Redesigning an antibody against a cold-shock protein

Our target is a cold-shock protein from Hyphomicrobiales: MCKGTVKHYDGRKGVGIVIPDNGGKDLIIDIKALDRAGLGSPAIGQTLEFDVETDRHGREFAVSLRLT

Our starting binder is an antibody Fv: VH: EVQLVESGGGLVQPGGSLRLSCEASEITLSDNNMNWVRQAPGKGLEWVSIIFKEGDTDYADSVKGRFTISRDNSKNTMYLQMNSLRAEDTAVYYCARSLPYMSLPFWGQGTLVTVSS VL: QSVLTQPPSVSAAPGQKVTISCSGSSSLFSYQRVSWYQQLPGTAPKLLIYDNNKRASGIPDRFSGSKSGTSATLGITGLQTGDEADYYCGTLDIILDNLVFGGGTKLTVL

The two are predicted to dock like this:
């Protein structure tokens, strides 16, 4: 379980970016993860809890998004 | 030392078919994401296709439906089946292993495909 | 075509410093990781820089990478005649979900 802050959100392209609190690399949030969590369009600076999963390219994504 | 060796390039007429091979040593192809990248004479690099270690595949729009990437794990060899070839497919074809985020530290020396009447 | 833009050519004298730019057309480029490749005449590309600023194995520290906003830069100091080559940036595009390359930059050492 990780926490982080929303840095960017692009609803047109269905992607967001979260900065982990632990100082790790920026993580991608896709719109399906937001829809699944019922969060809608997140605000810049909003804090979230999430799990990290890795896609086929080895990119890390924030999933299972939750409000803190 | 990792080595990737391409073969199967040659001269082929438009509408024809050709199968490229990439034989790997010092790595196991089924543990890696493997790519084809091509370069037309005097032009830049163009990504063509990937086979993921999990076995699924993806293609550039320019080749989708005409090219098929595959792998034979018992031979540690990757293939590119190219059908319905066009003049614009003329290029040197490289196989390459990708690391996370698709950086490409290992390349073969390439095999030339020429599509010409 | 539109994803990564590089100057077509750059030149500098031996011993000098040169930079090669790579500009993304989308604000999402700032969250993508950039790699740089050197292609000597008649050879396969060789990875120089990955993850924006990390040197590949065996690459001397006179090669460096940086990235800010929608622009990435390859720097070469102590320029040698053997550095004369084509240089490409590449990135895993977030929207296309595949690898894209810049158009390449020809470096001439005069």
């Amino acid at each position: 379980m990780c926490k982080g802050t929303v840095k960017h959100y692009d609803g047109r392209k269905g992607v967001g970016i979260v900065i982990p609190d632990n100082g790790g690399k920026d993580l991608i949030i896709d719109i399906k993860a937001l829809d699944r969590a019922g969060l809608g369009s997140p605000a810049i600076g909003q804090t979230l809890e999430f799990d990290v999963e890795t896609d086929r390219h080895g990119r890390e994504f924030a999933v299972s998004l939750r409000l803190t | 030392e990792v080595q990737l060796v391409e073969s199967g390039g040659g001269l082929v007429q438009p509408g024809g078919s050709l199968r490229l091979s990439c034989e790997a040593s010092e790595i196991t192809l089924s543990d890696n994401n493997m790519n084809w990248v091509r370069q037309a004479p005097g032009k830049g690099l163009e990504w063509v296709s990937i086979i993921f270690k999990e076995g699924d595949t993806d293609y550039a729009d320019s080749v989708k439906g005409r090219f098929t990437i595959s792998r034979d794990n018992s031979k540690n060899t990757m293939y590119l089946q190219m059908n319905s070839l066009r003049a614009e497919d003329t290029a040197v074809y490289y196989c390459a292993r990708s690391l996370p985020y698709m950086s490409l530290p290992f390349w073969g020396q390439g095999t030339l495909v020429t599509v010409s009447s | 075509q539109s994803v990564l833009t590089q100057p077509p050519s750059v030149s500098a004298a031996p011993g000098q410093k040169v930079t090669i730019s790579c500009s993304g057309s989308s604000s999402l480029f700032s969250y993508q990781r950039v790699s740089w490749y050197q292609q000597l005449p008649g050879t396969a590309p060789k990875l120089l820089i990955y993850d924006n600023n990390k040197r590949a194995s065996g690459i001397p520290d006179r090669f460096s990478g940086s990235k800010s906003g929608t622009s990435a830069t390859l720097g070469i100091t102590g320029l040698q005649t053997g550095d004369e080559a084509d240089y490409y940036c590449g990135t895993l595009d977030i929207i296309l979900d595949n690898l894209v390359f810049g158009g390449g930059t020809k470096l001439t050492v005069l």

The site combines strands, carrying target K7, H8, V15, I17 and I28, with loop residues such as K25 and D26, and a turn running through R56, H57, G58 and R59. Numbering is sequential along each chain rather than by an antibody scheme. Structures and effects on binding all come from a model's predictions, and nothing here is measured. Each mutant is built on, and compared with, the best design so far.

We begin with heavy-chain F52Q and light-chain Y31V, which together rank lower. F52 lies against target R56 and H57, and Y31 against target K7 and I17. Both aromatic rings go at once, and the model cannot place the mutant reliably, so we cannot apportion the loss.

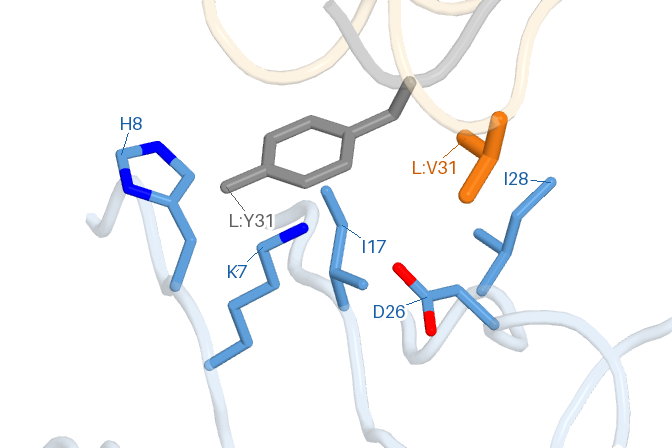
Light-chain Y31V near target K7, H8 and I17, with the old side chain gray, the new one orange and the target blue. Each close-up shows one of several predicted models, with close polar atoms joined by dashes; the text follows the consensus of the predictions, so the two can differ.

Heavy-chain P100S with light-chain L92K is far less likely to bind, by the model. P100 only grazes the target, while L92 rests on target H57 and R59. The new pose is uncertain, but a lysine beside that arginine could be repelled.

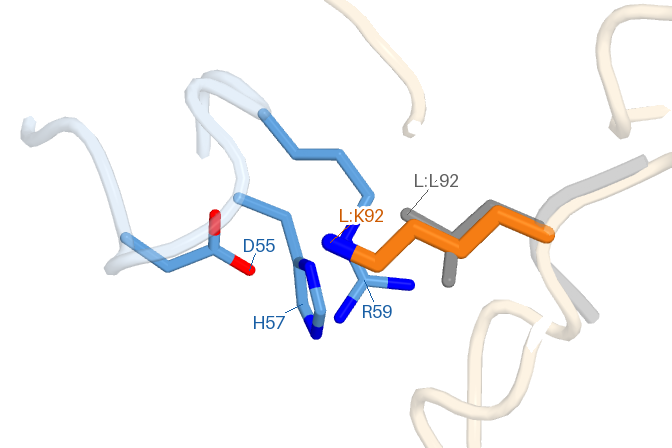
Light-chain L92K, overlaid on the earlier pose, near target D55, H57 and R59.

The heavy-chain pair F52N/P100A ranks lower. Asparagine still touches target R56 but misses H57. Heavy-chain N33 and Y101 lose hydrogen bonds to the turn's backbone, and the salt bridge to target R56 moves from heavy-chain D56 to D58. The ring may help seat the turn, though the proline changes too.

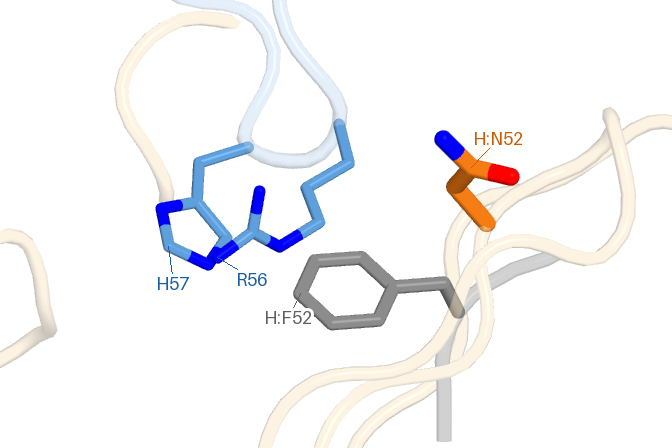
Heavy-chain F52N beside target R56 and H57.

With heavy-chain I50L/Y101W, the ranking is essentially unchanged. Leucine, like isoleucine, just brushes target H57. Tryptophan keeps the backbone hydrogen bond to H57 and the packing on target R59, while giving up the contact with G58 and the hydrogen bond to E60. That last bond appears dispensable.

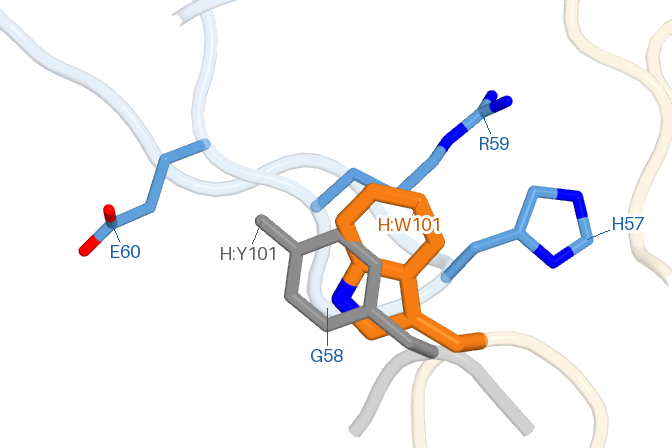
Heavy-chain Y101W beside target H57 through E60.

Heavy-chain N33Y/F52Q ranks far lower, with no dependable pose. N33 donates or accepts a hydrogen bond at the backbone of target R56, and a bulky tyrosine may not fit there. The F52 ring is also missing again.

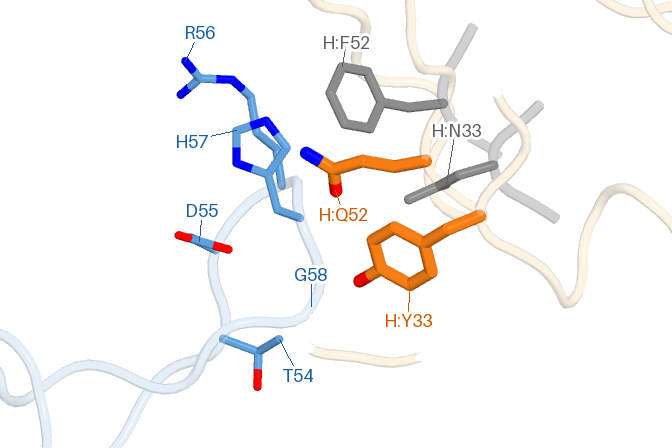
Heavy-chain N33Y/F52Q near target T54 through G58.

Next, heavy-chain F52M/Y101S is less likely to bind, by the model. Methionine is hydrophobic but not flat, and serine is too short to cover target G58 and R59 as tyrosine does. Either could matter, and the structure is too uncertain to say.

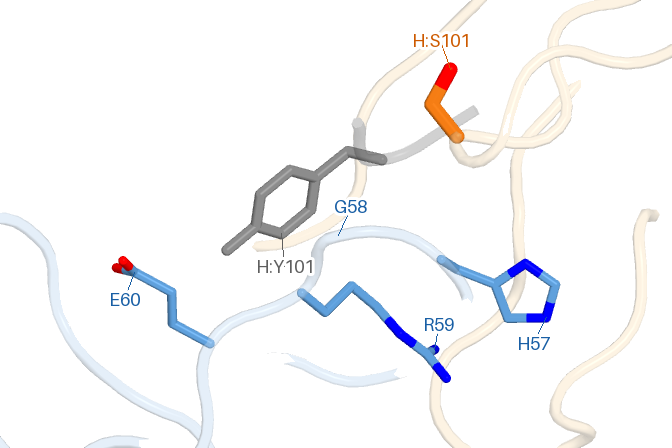
Heavy-chain Y101S near target H57 through E60.

Combining heavy-chain P100Q with light-chain L92W sends the ranking far lower. No reliable pose emerges. Tryptophan may overfill the space leucine occupies against target H57 and R59, or losing proline may loosen heavy-chain CDR3.

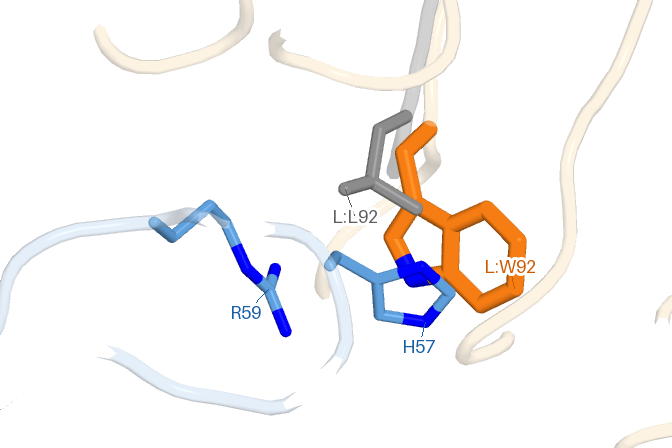
Light-chain L92W, overlaid on the earlier pose, near target H57 and R59.

Heavy-chain I50M/M102L comes out about level. Methionine at 50 now packs against target H57, and leucine at 102 keeps the old methionine's contact with it. Light-chain Y31 adds a hydrogen bond to target K7, without evident benefit. We keep the starting design.

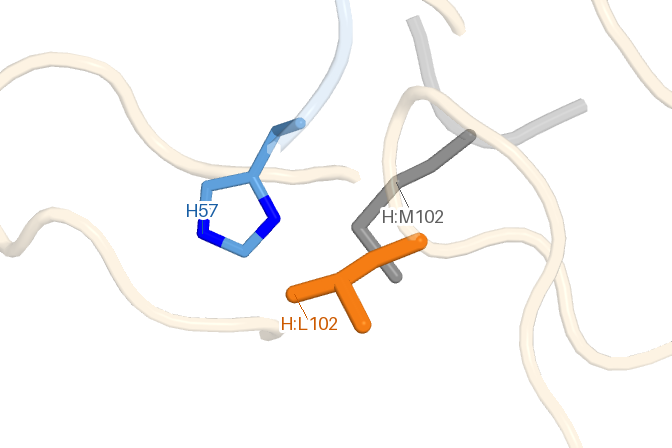
Heavy-chain M102L beside target H57.

For heavy-chain I50Y/Y101A, the model makes binding less likely and offers no trustworthy pose. Alanine removes the ring lying across target G58 and R59, while tyrosine at 50 may crowd target H57.

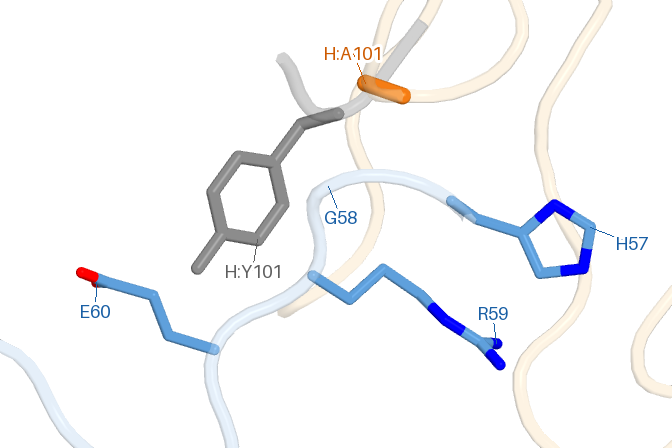
Heavy-chain Y101A near target H57 through E60.

Heavy-chain S98A/P105D ranks higher, and both substitutions carry forward. Neither position holds a steady contact with the target, before or after, so contacts do not explain this. The two sit near the ends of CDR3 and may influence its shape.

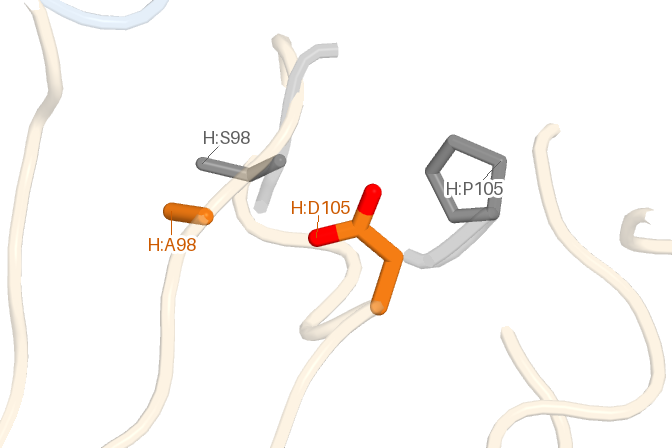
Heavy-chain S98A/P105D, with no target residue close enough to show.

On that new background, heavy-chain Y101S with light-chain L92W ranks far lower. The old side chains both press on target R59, and both engage H57. The model cannot settle on a pose, and each substitution has already appeared in a lower-ranked pair.

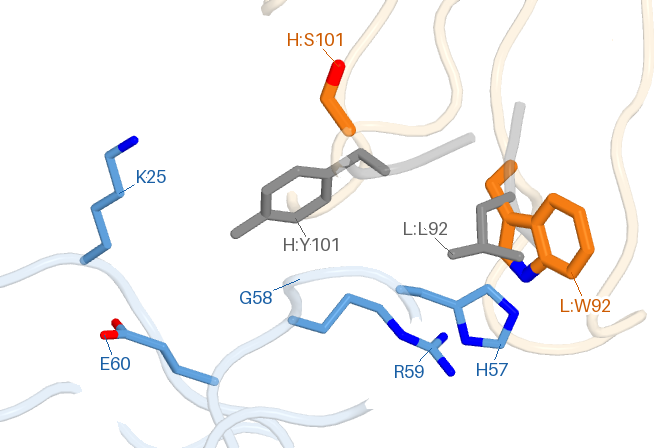
Heavy-chain Y101S and light-chain L92W near target K25 and H57 through E60.

Heavy-chain M102G with light-chain L28F is more likely to bind, by the model, and becomes the best design so far. Leucine touches target H8 and V15; phenylalanine keeps these and extends to D10, G16 and I17, as a broad ring can on a sheet. Glycine gives up most of the contact with target H57, while heavy-chain P100 settles against target G58 and heavy-chain D58 pairs with target R56. Wider coverage and a more pliable loop could both contribute.

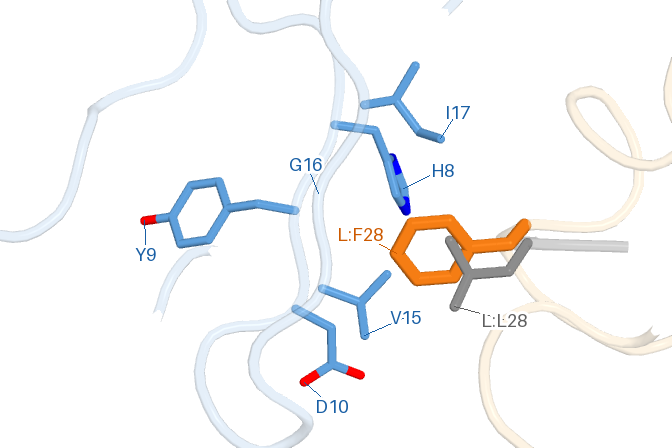
Light-chain L28F among target H8, D10, V15, G16 and I17.

Heavy-chain P100N with light-chain Y31K falls far lower in the ranking. Asparagine preserves the contact with target G58. Lysine retains target I17 and D26 but loses K7 and H8, perhaps because its charge is unwelcome near K7. Light-chain D97 also loses a salt bridge to target R56 and a hydrogen bond to H57.

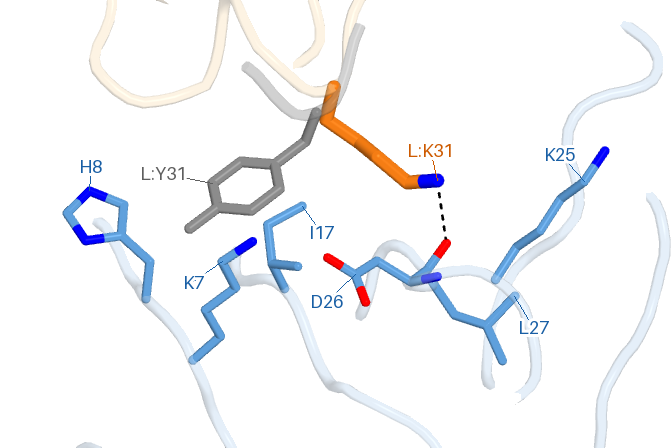
Light-chain Y31K near target K7, H8, I17 and D26.

Heavy-chain S103V with light-chain R33Y ranks higher, and we keep both. The arginine puts a positive charge beside target K25. Tyrosine still packs on that lysine, without the repulsion, and hydrogen-bonds to the backbone of target D26. K25 also gains a salt bridge with light-chain D51 and a contact with heavy-chain Y101. Position 103 has no steady target contact either way, so tyrosine is the plausible cause, though it is not tested alone.

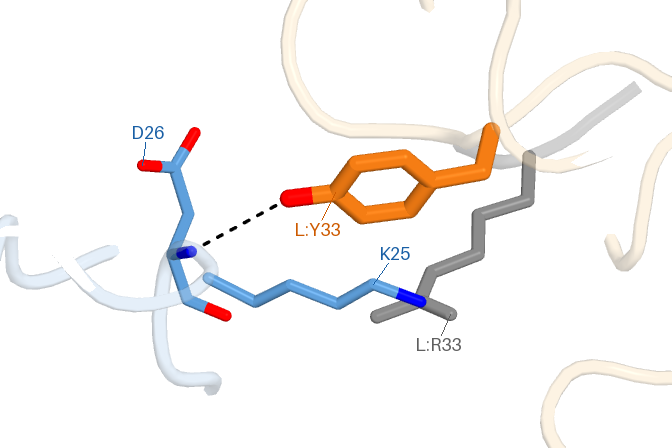
Light-chain R33Y beside target K25 and D26.

By the model, heavy-chain G102S with light-chain D93T is less likely to bind. Both positions previously just skim the target. Now serine hydrogen-bonds to target H57, and the threonine's backbone to target R59. But light-chain D97 loses its salt bridge to target R56, and an acidic residue near R59 is gone. New hydrogen bonds need not mean a net gain.

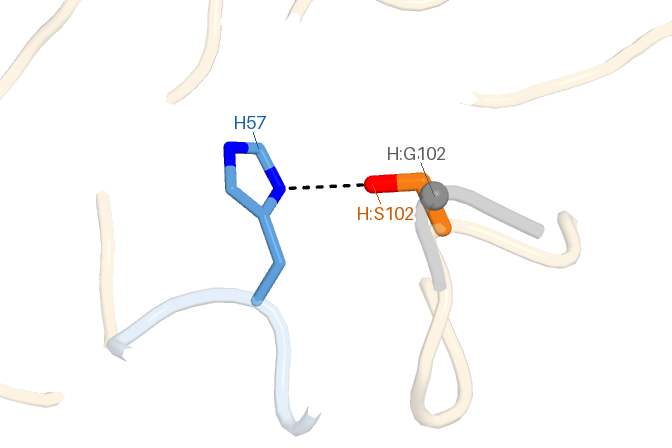
Heavy-chain G102S beside target H57.

Light-chain S27L/F28Q ranks lower. Position 27 goes from grazing target H8 and D10 to packing on K13, but glutamine holds none of phenylalanine's contacts with target H8, D10, V15 and I17. Light-chain I95 also leaves target K13 and V15. This supports a hydrophobic side chain at 28.

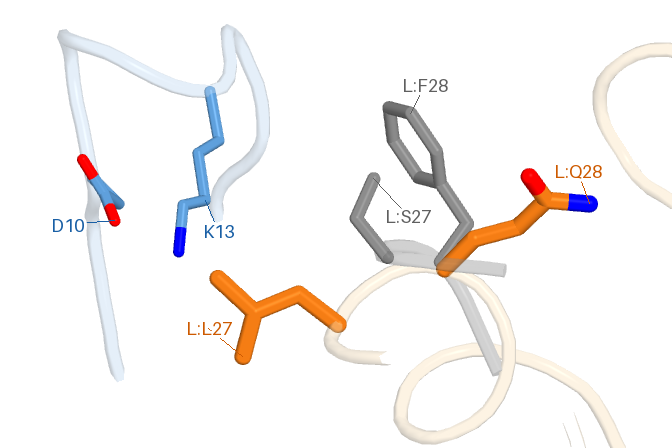
Light-chain S27L/F28Q near target D10 and K13, with the earlier binder overlaid on the new pose.

Heavy-chain T28K with light-chain N98K makes little difference to the ranking. Neither position engages the target steadily, before or after. Elsewhere, heavy-chain D58 loses its salt bridge to target R56, and light-chain D97 its backbone bond to target H57, at no clear cost. We leave these substitutions out.

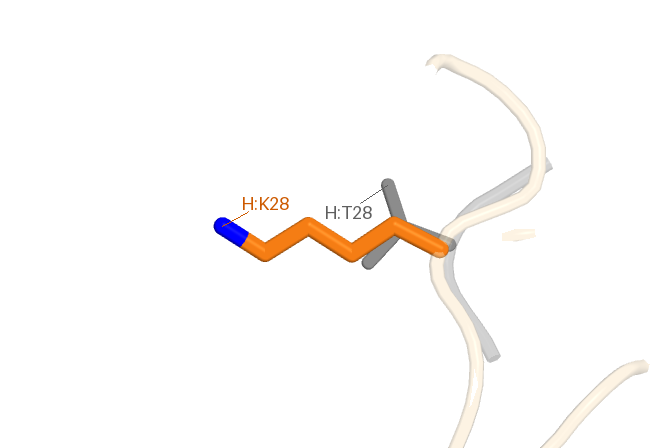
Heavy-chain T28K, with no target residue close enough to show.

The best design overall therefore carries heavy-chain S98A/M102G/S103V/P105D and light-chain L28F/R33Y. It ranks far higher than the start, with a predicted interface of moderate confidence.

Its sequence is: VH: EVQLVESGGGLVQPGGSLRLSCEASEITLSDNNMNWVRQAPGKGLEWVSIIFKEGDTDYADSVKGRFTISRDNSKNTMYLQMNSLRAEDTAVYYCARALPYGVLDFWGQGTLVTVSS VL: QSVLTQPPSVSAAPGQKVTISCSGSSSFFSYQYVSWYQQLPGTAPKLLIYDNNKRASGIPDRFSGSKSGTSATLGITGLQTGDEADYYCGTLDIILDNLVFGGGTKLTVL

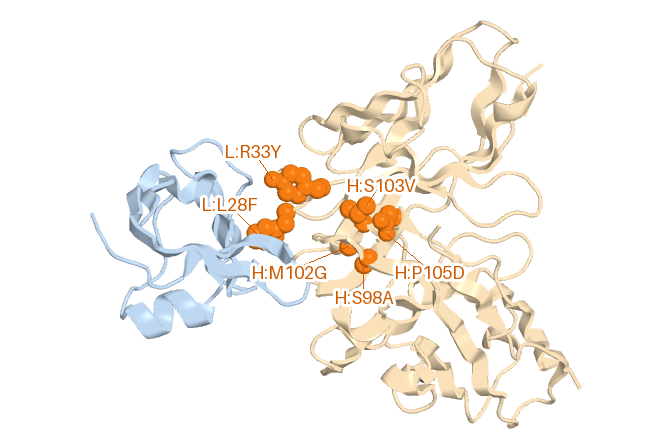
The final complex, with the target pale blue, the binder pale orange and the substituted side chains as orange spheres.

So what does this target want? Since every mutant changes two positions, our assignments are inferences. Around the target's R56 to R59 turn, the predictions favor aromatic rings at heavy-chain 52 and 101, with leucine at light-chain 92. They favor keeping heavy-chain N33 against the turn's backbone, and proline and glycine at heavy-chain 100 and 102. Acidic heavy-chain D56 and D58 and light-chain D97 complement the target's arginines.

On the strands, the predictions favor phenylalanine at light-chain 28 and tyrosine at light-chain 31, covering target K7, H8, V15 and I17, with light-chain I94 and I95 alongside. At target K25, they favor neutral light-chain Y33 supported by acidic light-chain D51. They argue against positive charges facing the target's lysines and arginines, against trading the interface rings for small or polar side chains, and against adding large rings at heavy-chain 33 or 50 or light-chain 92.